Substitutions in a minibinder against an archaeal DUF424 protein

The target was a DUF424 domain-containing protein from Archaea, possibly one domain of it: MWSEVTYKGQVRLADMYYSRSIQYQGSLMINICDAELIGSRIREGNLEVEISKDYFHERIGEEDAIALLRSCSIANLVGKRIVAKALEMRLASPHSVRYINGVPFLMLFKFVHTY

The starting design was a 70-residue minibinder: QNEDGTIIIALKAIKKIAEQGPGISKEEKEKILEKFEKYVTENIEDDDVKDLLKFKLKMMKIWIFSSKKQ

This is the structural model for those sequences.
């Protein structure tokens, strides 16, 4: 299988992501991963996370990913590119990033309206 | 609908686990995650919401048991 970038008209993987989003009780909840990670199983010691299409089912471009990061209340982010983007946007501290086998994971929690 | 505050409270507790240092033991964090998973399984009827919250549980396990540095 070609990479998602090659298949979708030569856009670099750095521009593509997979996401899932849902509005729930006034809050936007999202998952976003770097596109090249979809379908992988990331393991280190006893920790294992599958980057399943069940959790990241919609392919999106960078502008859509940034828009979701701006608007979300709660996010799960996986991958060097999307995590770096979130840190560049100052949505979380670098101290909140965790790594499995070199892959960064970041959870975002913004102010919810009940605060 | 009546569970709005409960979900928000649970997410705030998970946020404190994700952000804080040594004030809560790993055993206590694991118990909080078990309660959250049970709550999601028993009370969230929307499958899309349930799936997103279940992935957040996987992320919390990463937080508790992974190295901070790479």
């Amino acid at each position: 299988m070609w990479s998602e970038v090659t298949y979708k008209g030569q856009v670099r993987l750095a521009d593509m992501y997979y996401s899932r989003s849902i509005q729930y009780q006034g809050s936007l909840m999202i998952n976003i991963c770097d596109a090249e990670l979809i379908g992988s199983r990331i393991r280190e010691g006893n920790l294992e996370v599958e980057i399943s299409k069940d959790y990241f089912h919609e392919r999106i471009g960078e502008e859509d990913a940034i828009a979701l990061l701006r608007s979300c209340s709660i996010a799960n982010l996986v991958g060097k590119r999307i995590v770096a983007k979130a840190l560049e946007m100052r949505l979380a501290s670098p101290h909140s990033v965790r790594y499995i086998n070199g892959v960064p994971f970041l959870m975002l929690f913004k102010f919810v309206h009940t605060y | 609908q009546n569970e709005d505050g409960t979900i928000i409270i649970a997410l705030k507790a998970i946020k404190k686990i994700a952000e804080q240092g040594p004030g809560i033991s790993k055993e206590e964090k694991e118990k909080i995650l078990e309660k959250f998973e049970k709550y999601v399984t028993e009370n969230i009827e929307d499958d899309d919401v349930k799936d997103l919250l279940k992935f957040k549980l996987k992320m919390m396990k990463i937080w508790i048991f992974s190295s901070k540095k790479q």

The site lay mostly on the target's β-strands, where hydrophobic residues such as I22, M29, I74, F105, M107 and F109 were mixed with polar R20, N31, N76 and R98. A target loop added Y55 and F56. The binder laid its third helix across this surface, with its first helix alongside.

Structures were computed rather than measured, and each effect came from comparing how favorable the modelled interfaces were. Every mutant was built on and compared with the reference, the leading design at that point.

Introduced together into the starting binder, F55I and K61E were a predicted setback for binding. Binder F55, in the third helix, had rested against target V49, Y55, F56, N76 and V78, whereas K61 only grazed target L47. The mutant could not be placed reliably on the target, so its contacts were unknown. Losing the well-surrounded ring seemed the likelier cause, though the charge reversal could not be excluded.

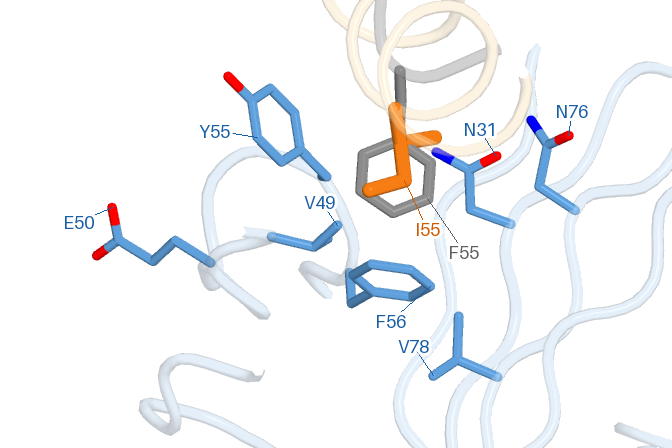
F55I near target V49, Y55, F56, N76 and V78, with the old side chain in gray, the new one in orange and target residues in blue. Throughout, dashed lines are the polar contacts of just the one model drawn; only those that persist from model to model count as bonds in the text.

Within the third helix, L52F and K56S greatly increased the predicted affinity. Leucine 52 had touched target R20, I22, M29 and N31; phenylalanine gave up R20 but reached I30 and I74. Serine 56 kept the lysine's hydrogen bond to target N76, while losing its bond to the A75 backbone and its packing against N76 and F109. The ring may have filled a largely hydrophobic patch better, and the short serine may have relieved crowding, but their contributions could not be separated. This mutant became the reference.

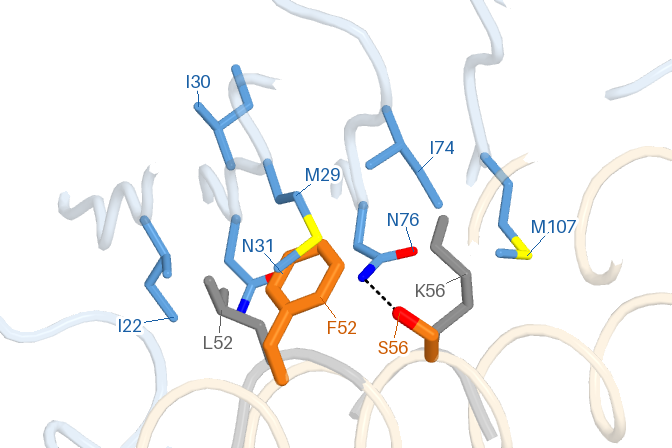
L52F and K56S, with target I22, M29, I30, N31, I74, N76 and M107.

On the prediction for I9L with F52W, binding would be little different. In the first helix, leucine 9 lost the isoleucine's contact with target V112. Tryptophan 52 covered much the same patch as phenylalanine and formed hydrogen bonds to target N31 and the I30 backbone, yet the pair brought no net benefit and was not kept.

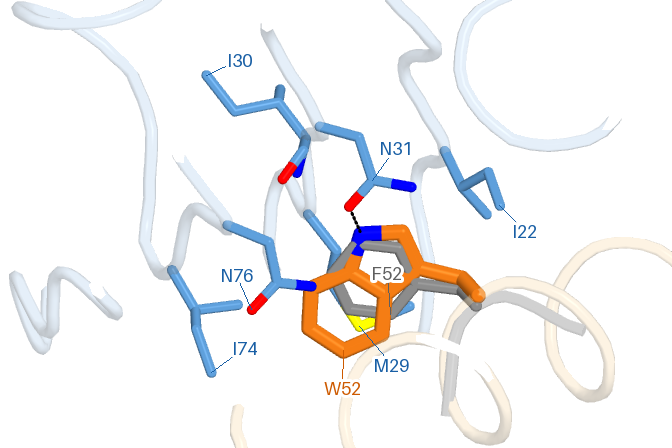
F52W among target I22, M29, I30, N31, I74 and N76.

When D48E and K68P were applied, the modelled association persisted essentially unchanged. At binder position 48, in the third helix, glutamate preserved the aspartate's salt bridge to target R20 and its contact with I22. Proline 68, in the binder's tail, removed a lysine that had lain against the similarly charged target R98. That might have been expected to help, but an exposed, mobile lysine may have cost little to begin with.

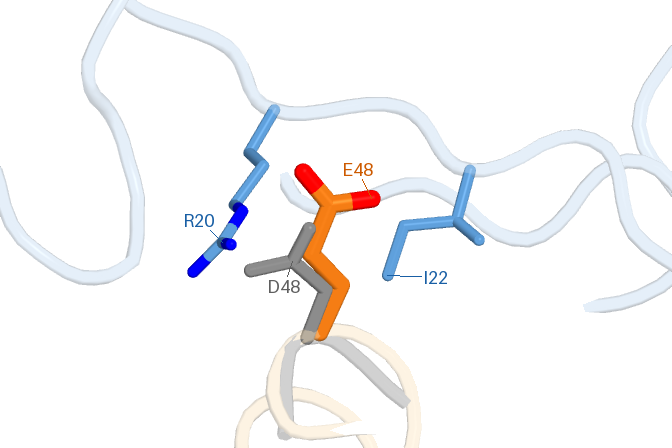
D48E beside target R20 and I22.

Introduced into the reference, F52L and I62S were a severe setback for predicted binding. The restored leucine 52 no longer reached target I74. Binder I62, further along the third helix, had nestled against target V49, I100 and F105; serine left that hydrophobic cluster and touched only L47. Both substitutions removed nonpolar surface from the interface, and either or both could have caused the drop.

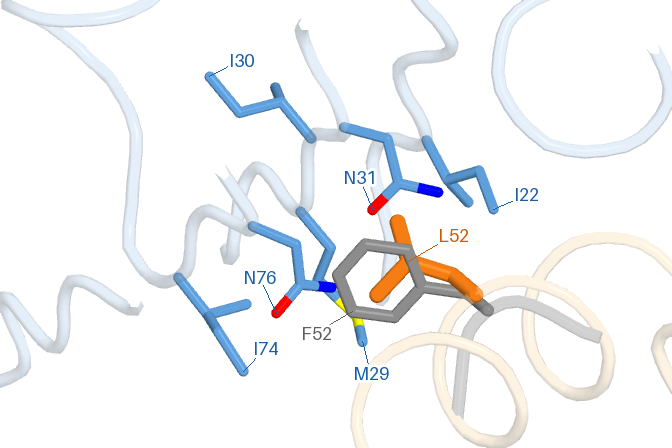
F52L among target I22, M29, I30, N31, I74 and N76.

Within the binder, I8N and V49L did not appreciably alter the predicted affinity. Isoleucine 8, in the first helix, had touched target M29, I74 and V112. Asparagine retained I74 and hydrogen-bonded to the backbone of target S73 and K110, perhaps making up for the lost packing. In the third helix, leucine 49 met target Y24 and M29 just as valine had.

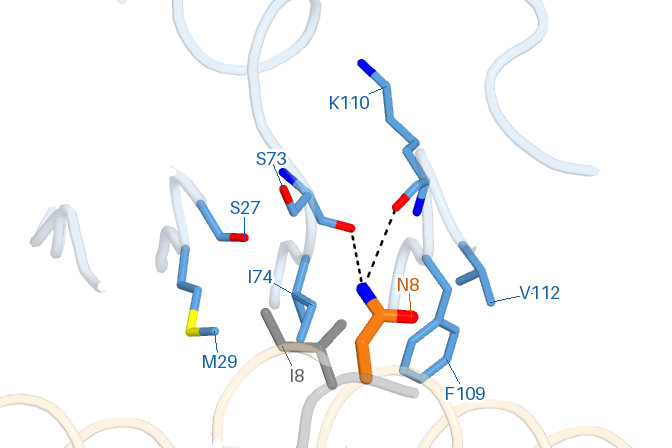
I8N near target M29, S73, I74, K110 and V112.

According to the prediction, K58H would leave binding about as it was. Neither side chain at this third-helix position held a consistent contact with the target, so there was apparently little to gain or lose.

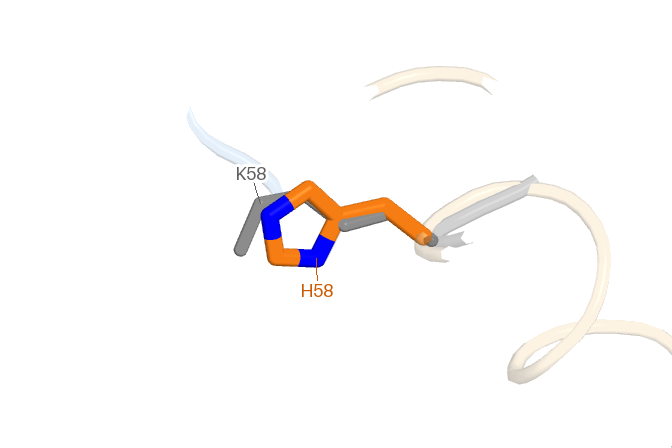
K58H, with no target residue close enough to be drawn.

With I8E and F55N applied, the modelled interaction weakened. Glutamate 8 abandoned target M29, I74 and V112 for F111. Asparagine 55 made a hydrogen bond to target N31 and still touched Y55, but lost V49, F56 and N76, while binder M59 slipped away from target L106 and M107. A small amide was probably a poor replacement for the ring, although placing a charge beside the hydrophobic patch at position 8 may also have hurt.

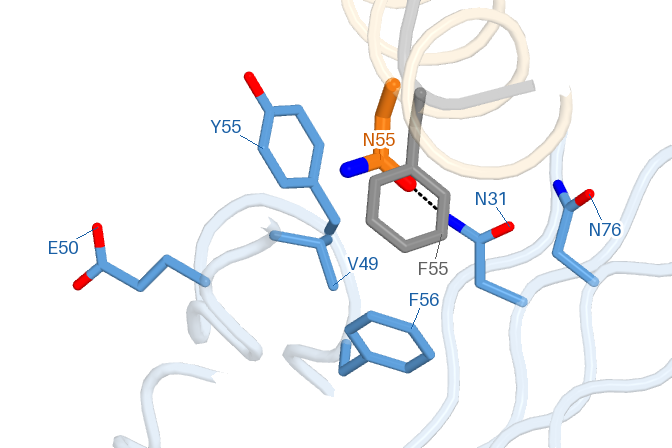
F55N near target N31, V49, Y55, F56 and N76.

Introduced just beyond the third helix, S66T was a neutral change for predicted binding. Serine and threonine both only brushed target L47, R98, Y99 and I100, so the extra methyl group evidently found nothing to fill.

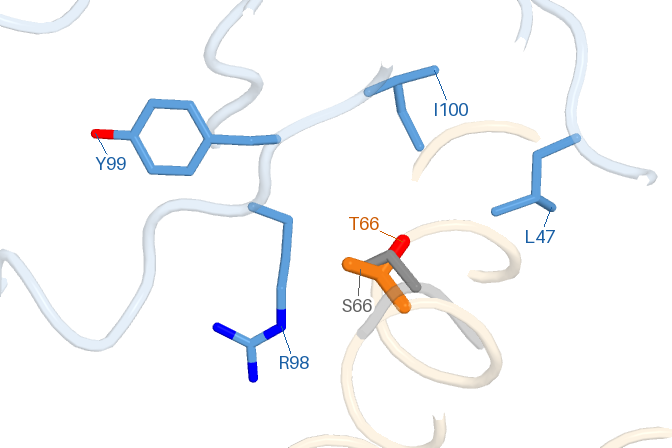
S66T near target L47, R98, Y99 and I100.

Within the binder, I44V and M59R decreased the predicted affinity. Loop residue I44 had made only a glancing contact with target Y24, which valine lost. Binder M59, in the third helix, had lain across target N76, F105, L106 and M107, and arginine retained only F105. Binder W63 also lost touch with target S96. The likelier culprit was the arginine, which brought a charge into a mostly nonpolar site.

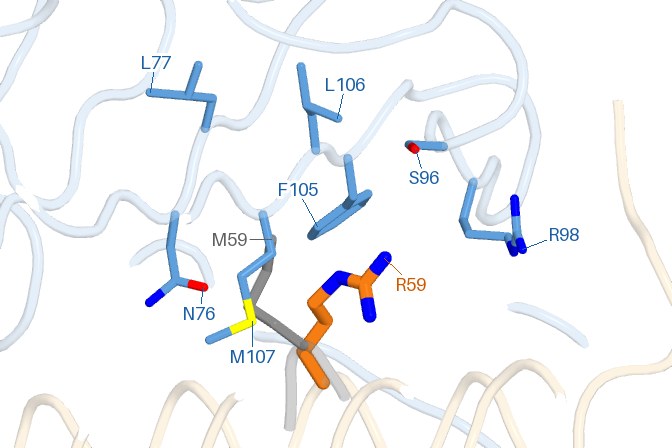
M59R near target N76, R98, F105, L106 and M107.

On this prediction, D51F would make binding no different to speak of. In the reference, this third-helix aspartate touched target Y55. Phenylalanine added R20 and D54, while neighboring binder F52 lost its contact with target N31. A larger footprint at this polar edge of the site did not translate into an advantage.

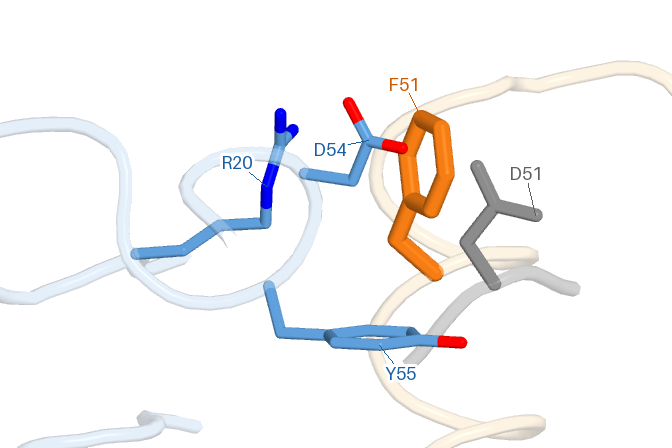
D51F beside target R20, D54 and Y55.

When F52W was applied alone, the modelled association stayed much the same. The indole again lay against target I22, M29, I30 and I74 and hydrogen-bonded to N31 and the I30 backbone. The patch thus accepted either ring; the new bonds may simply have repaid the cost of taking polar groups away from water.

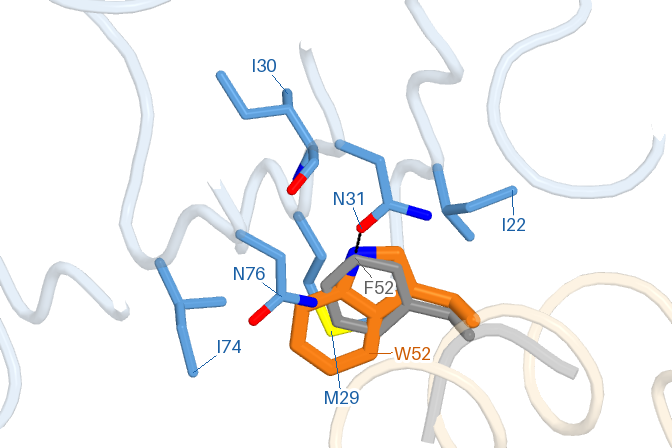
F52W with target I22, M29, I30, N31, I74 and N76 around it.

Introduced on its own, F55H was a setback for predicted binding. Histidine stayed against target Y55 and F56 but lost V49 and N76, and binder M59 lost target L106. This isolated position 55 and agreed with the mutants carrying isoleucine or asparagine there. The site seemed to need a ring that was both large and hydrophobic.

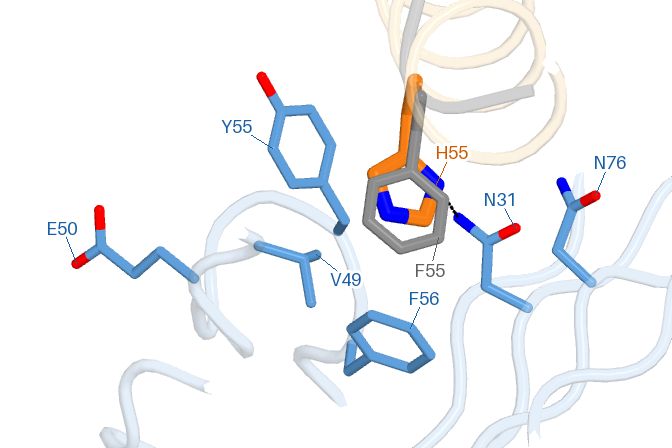
F55H near target N31, V49, Y55, F56 and N76.

Within the binder, L11D combined with F52W lowered the predicted affinity. Tryptophan 52 behaved as before. In the first helix, aspartate 11 remained against target F109, as leucine had been, and binder K15 lost its hold on that ring. Because F52W alone had been neutral, L11D was the probable cause, presumably because a carboxylate made a poor partner for a nonpolar side chain.

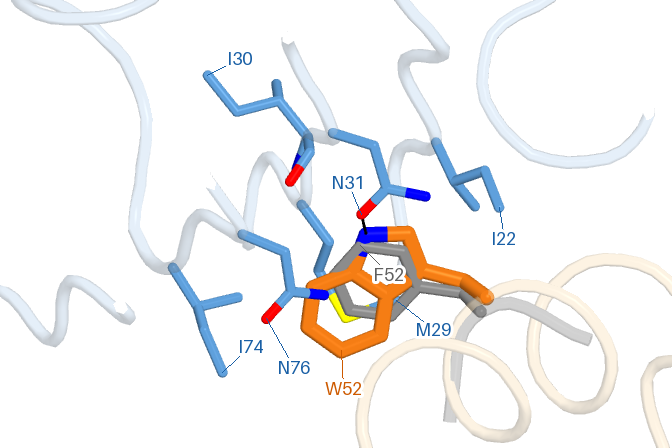
F52W and the neighboring target residues I22, M29, I30, N31, I74 and N76.

By the prediction, W63I would make binding much stronger. Late in the third helix, tryptophan had lain against target S96 and R98, with a backbone hydrogen bond to R98. Isoleucine kept only the packing against R98, so the contacts did not explain the gain. Possibly the bulky indole had hindered the seating of the helix. W63I joined L52F and K56S in the reference.

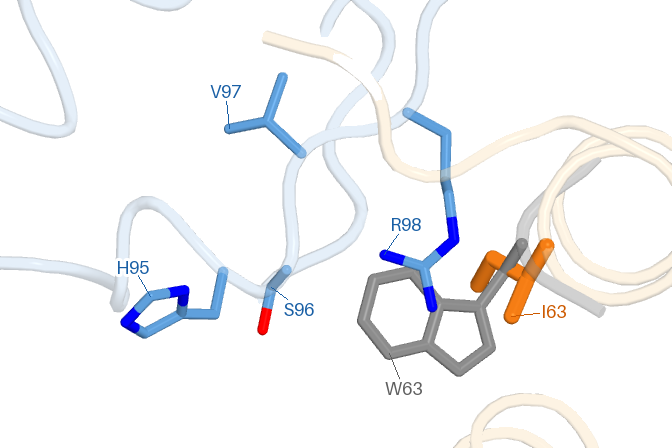
W63I beside target H95, S96, V97 and R98.

When F52Y and M59F were applied, the modelled interaction weakened. Tyrosine 52 retained the phenylalanine's contacts and added hydrogen bonds to target N76 and the I30 backbone. Phenylalanine 59 kept the methionine's partners and added target L77 and V78. Meanwhile binder F55 lost target N76 but gained N31, and binder I62 lost target R98. The contacts gave no clear reason for the decline, though a rigid ring in place of flexible methionine, or a buried hydroxyl, may have strained the fit.

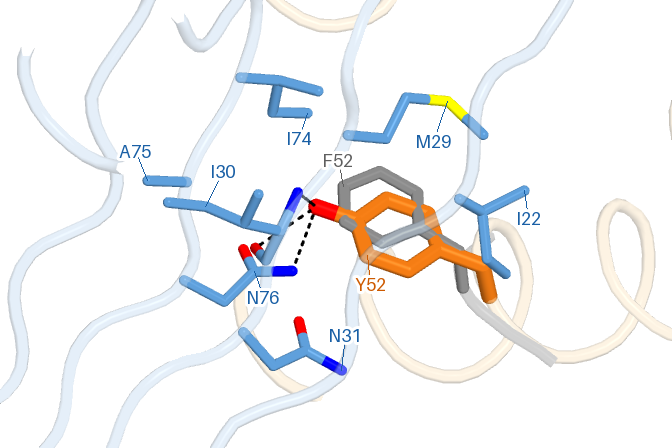
F52Y among target I22, M29, I30, N31, I74, A75 and N76.

Introduced together, D4P and D48E were an improvement for predicted binding. Aspartate 4, in the binder's N-terminal loop, had touched target Y24 and Q25, whereas proline made no lasting contact. Glutamate 48 kept the salt bridge to target R20 and the contact with I22, and now also lay along the arginine. Binder K12 picked up target F111. D48E had made no difference alongside K68P, which hinted that proline helped, perhaps by stiffening the approach to the first helix, but neither substitution was tested alone. Both were kept.

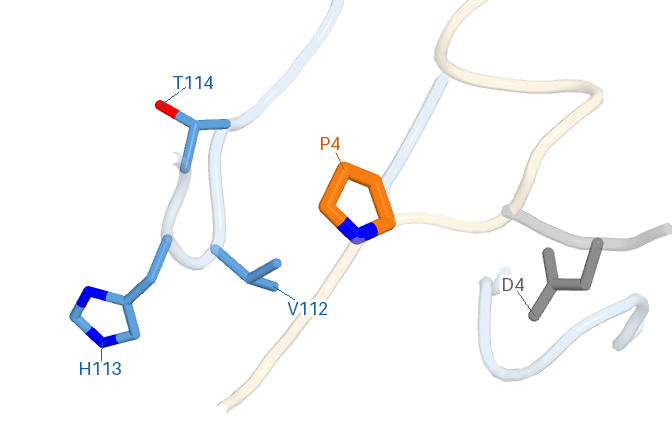
D4P near target V112, H113 and T114, with the old binder laid onto the new pose.

That mutant, carrying D4P, D48E, L52F, K56S and W63I, was the best of the run, with a confidently modelled interface and predicted binding far better than at the start: QNEPGTIIIALKAIKKIAEQGPGISKEEKEKILEKFEKYVTENIEDDEVKDFLKFSLKMMKIIIFSSKKQ

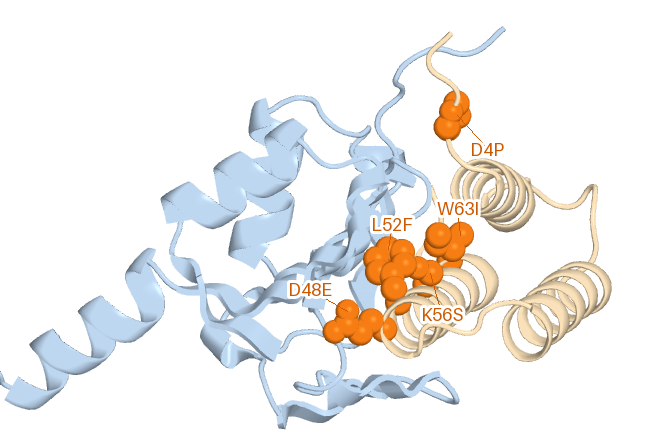
The final complex, with the target in pale blue, the binder in pale orange and side chains that differ from the start as orange spheres.

For this target, the predictions favored a largely hydrophobic face on the binder's third helix. Position 52 suited phenylalanine or tryptophan over target M29, I30 and I74, and position 55 wanted phenylalanine against target V49, Y55 and F56. Methionine 59 over target F105, L106 and M107 and isoleucine 62 against target V49, I100 and F105 appeared worth keeping, although they were only changed in double mutants. Position 63 did much better with isoleucine than tryptophan beside target R98. The favored polar contacts were serine 56 bonding to target N76 and an acid at 48 pairing with target R20. In the first helix, leucine 11 gave target F109 a nonpolar partner, and the preceding loop did well with proline 4 in combination with glutamate 48.

The predictions argued against smaller or more polar residues at binder position 55 and, less directly, against charge at 11 or 59, serine at 62, and tyrosine 52 combined with phenylalanine 59. The changes tried at 51, 58 and 66 mattered little, and extra hydrogen bonds or a wider footprint did not by themselves improve predicted binding.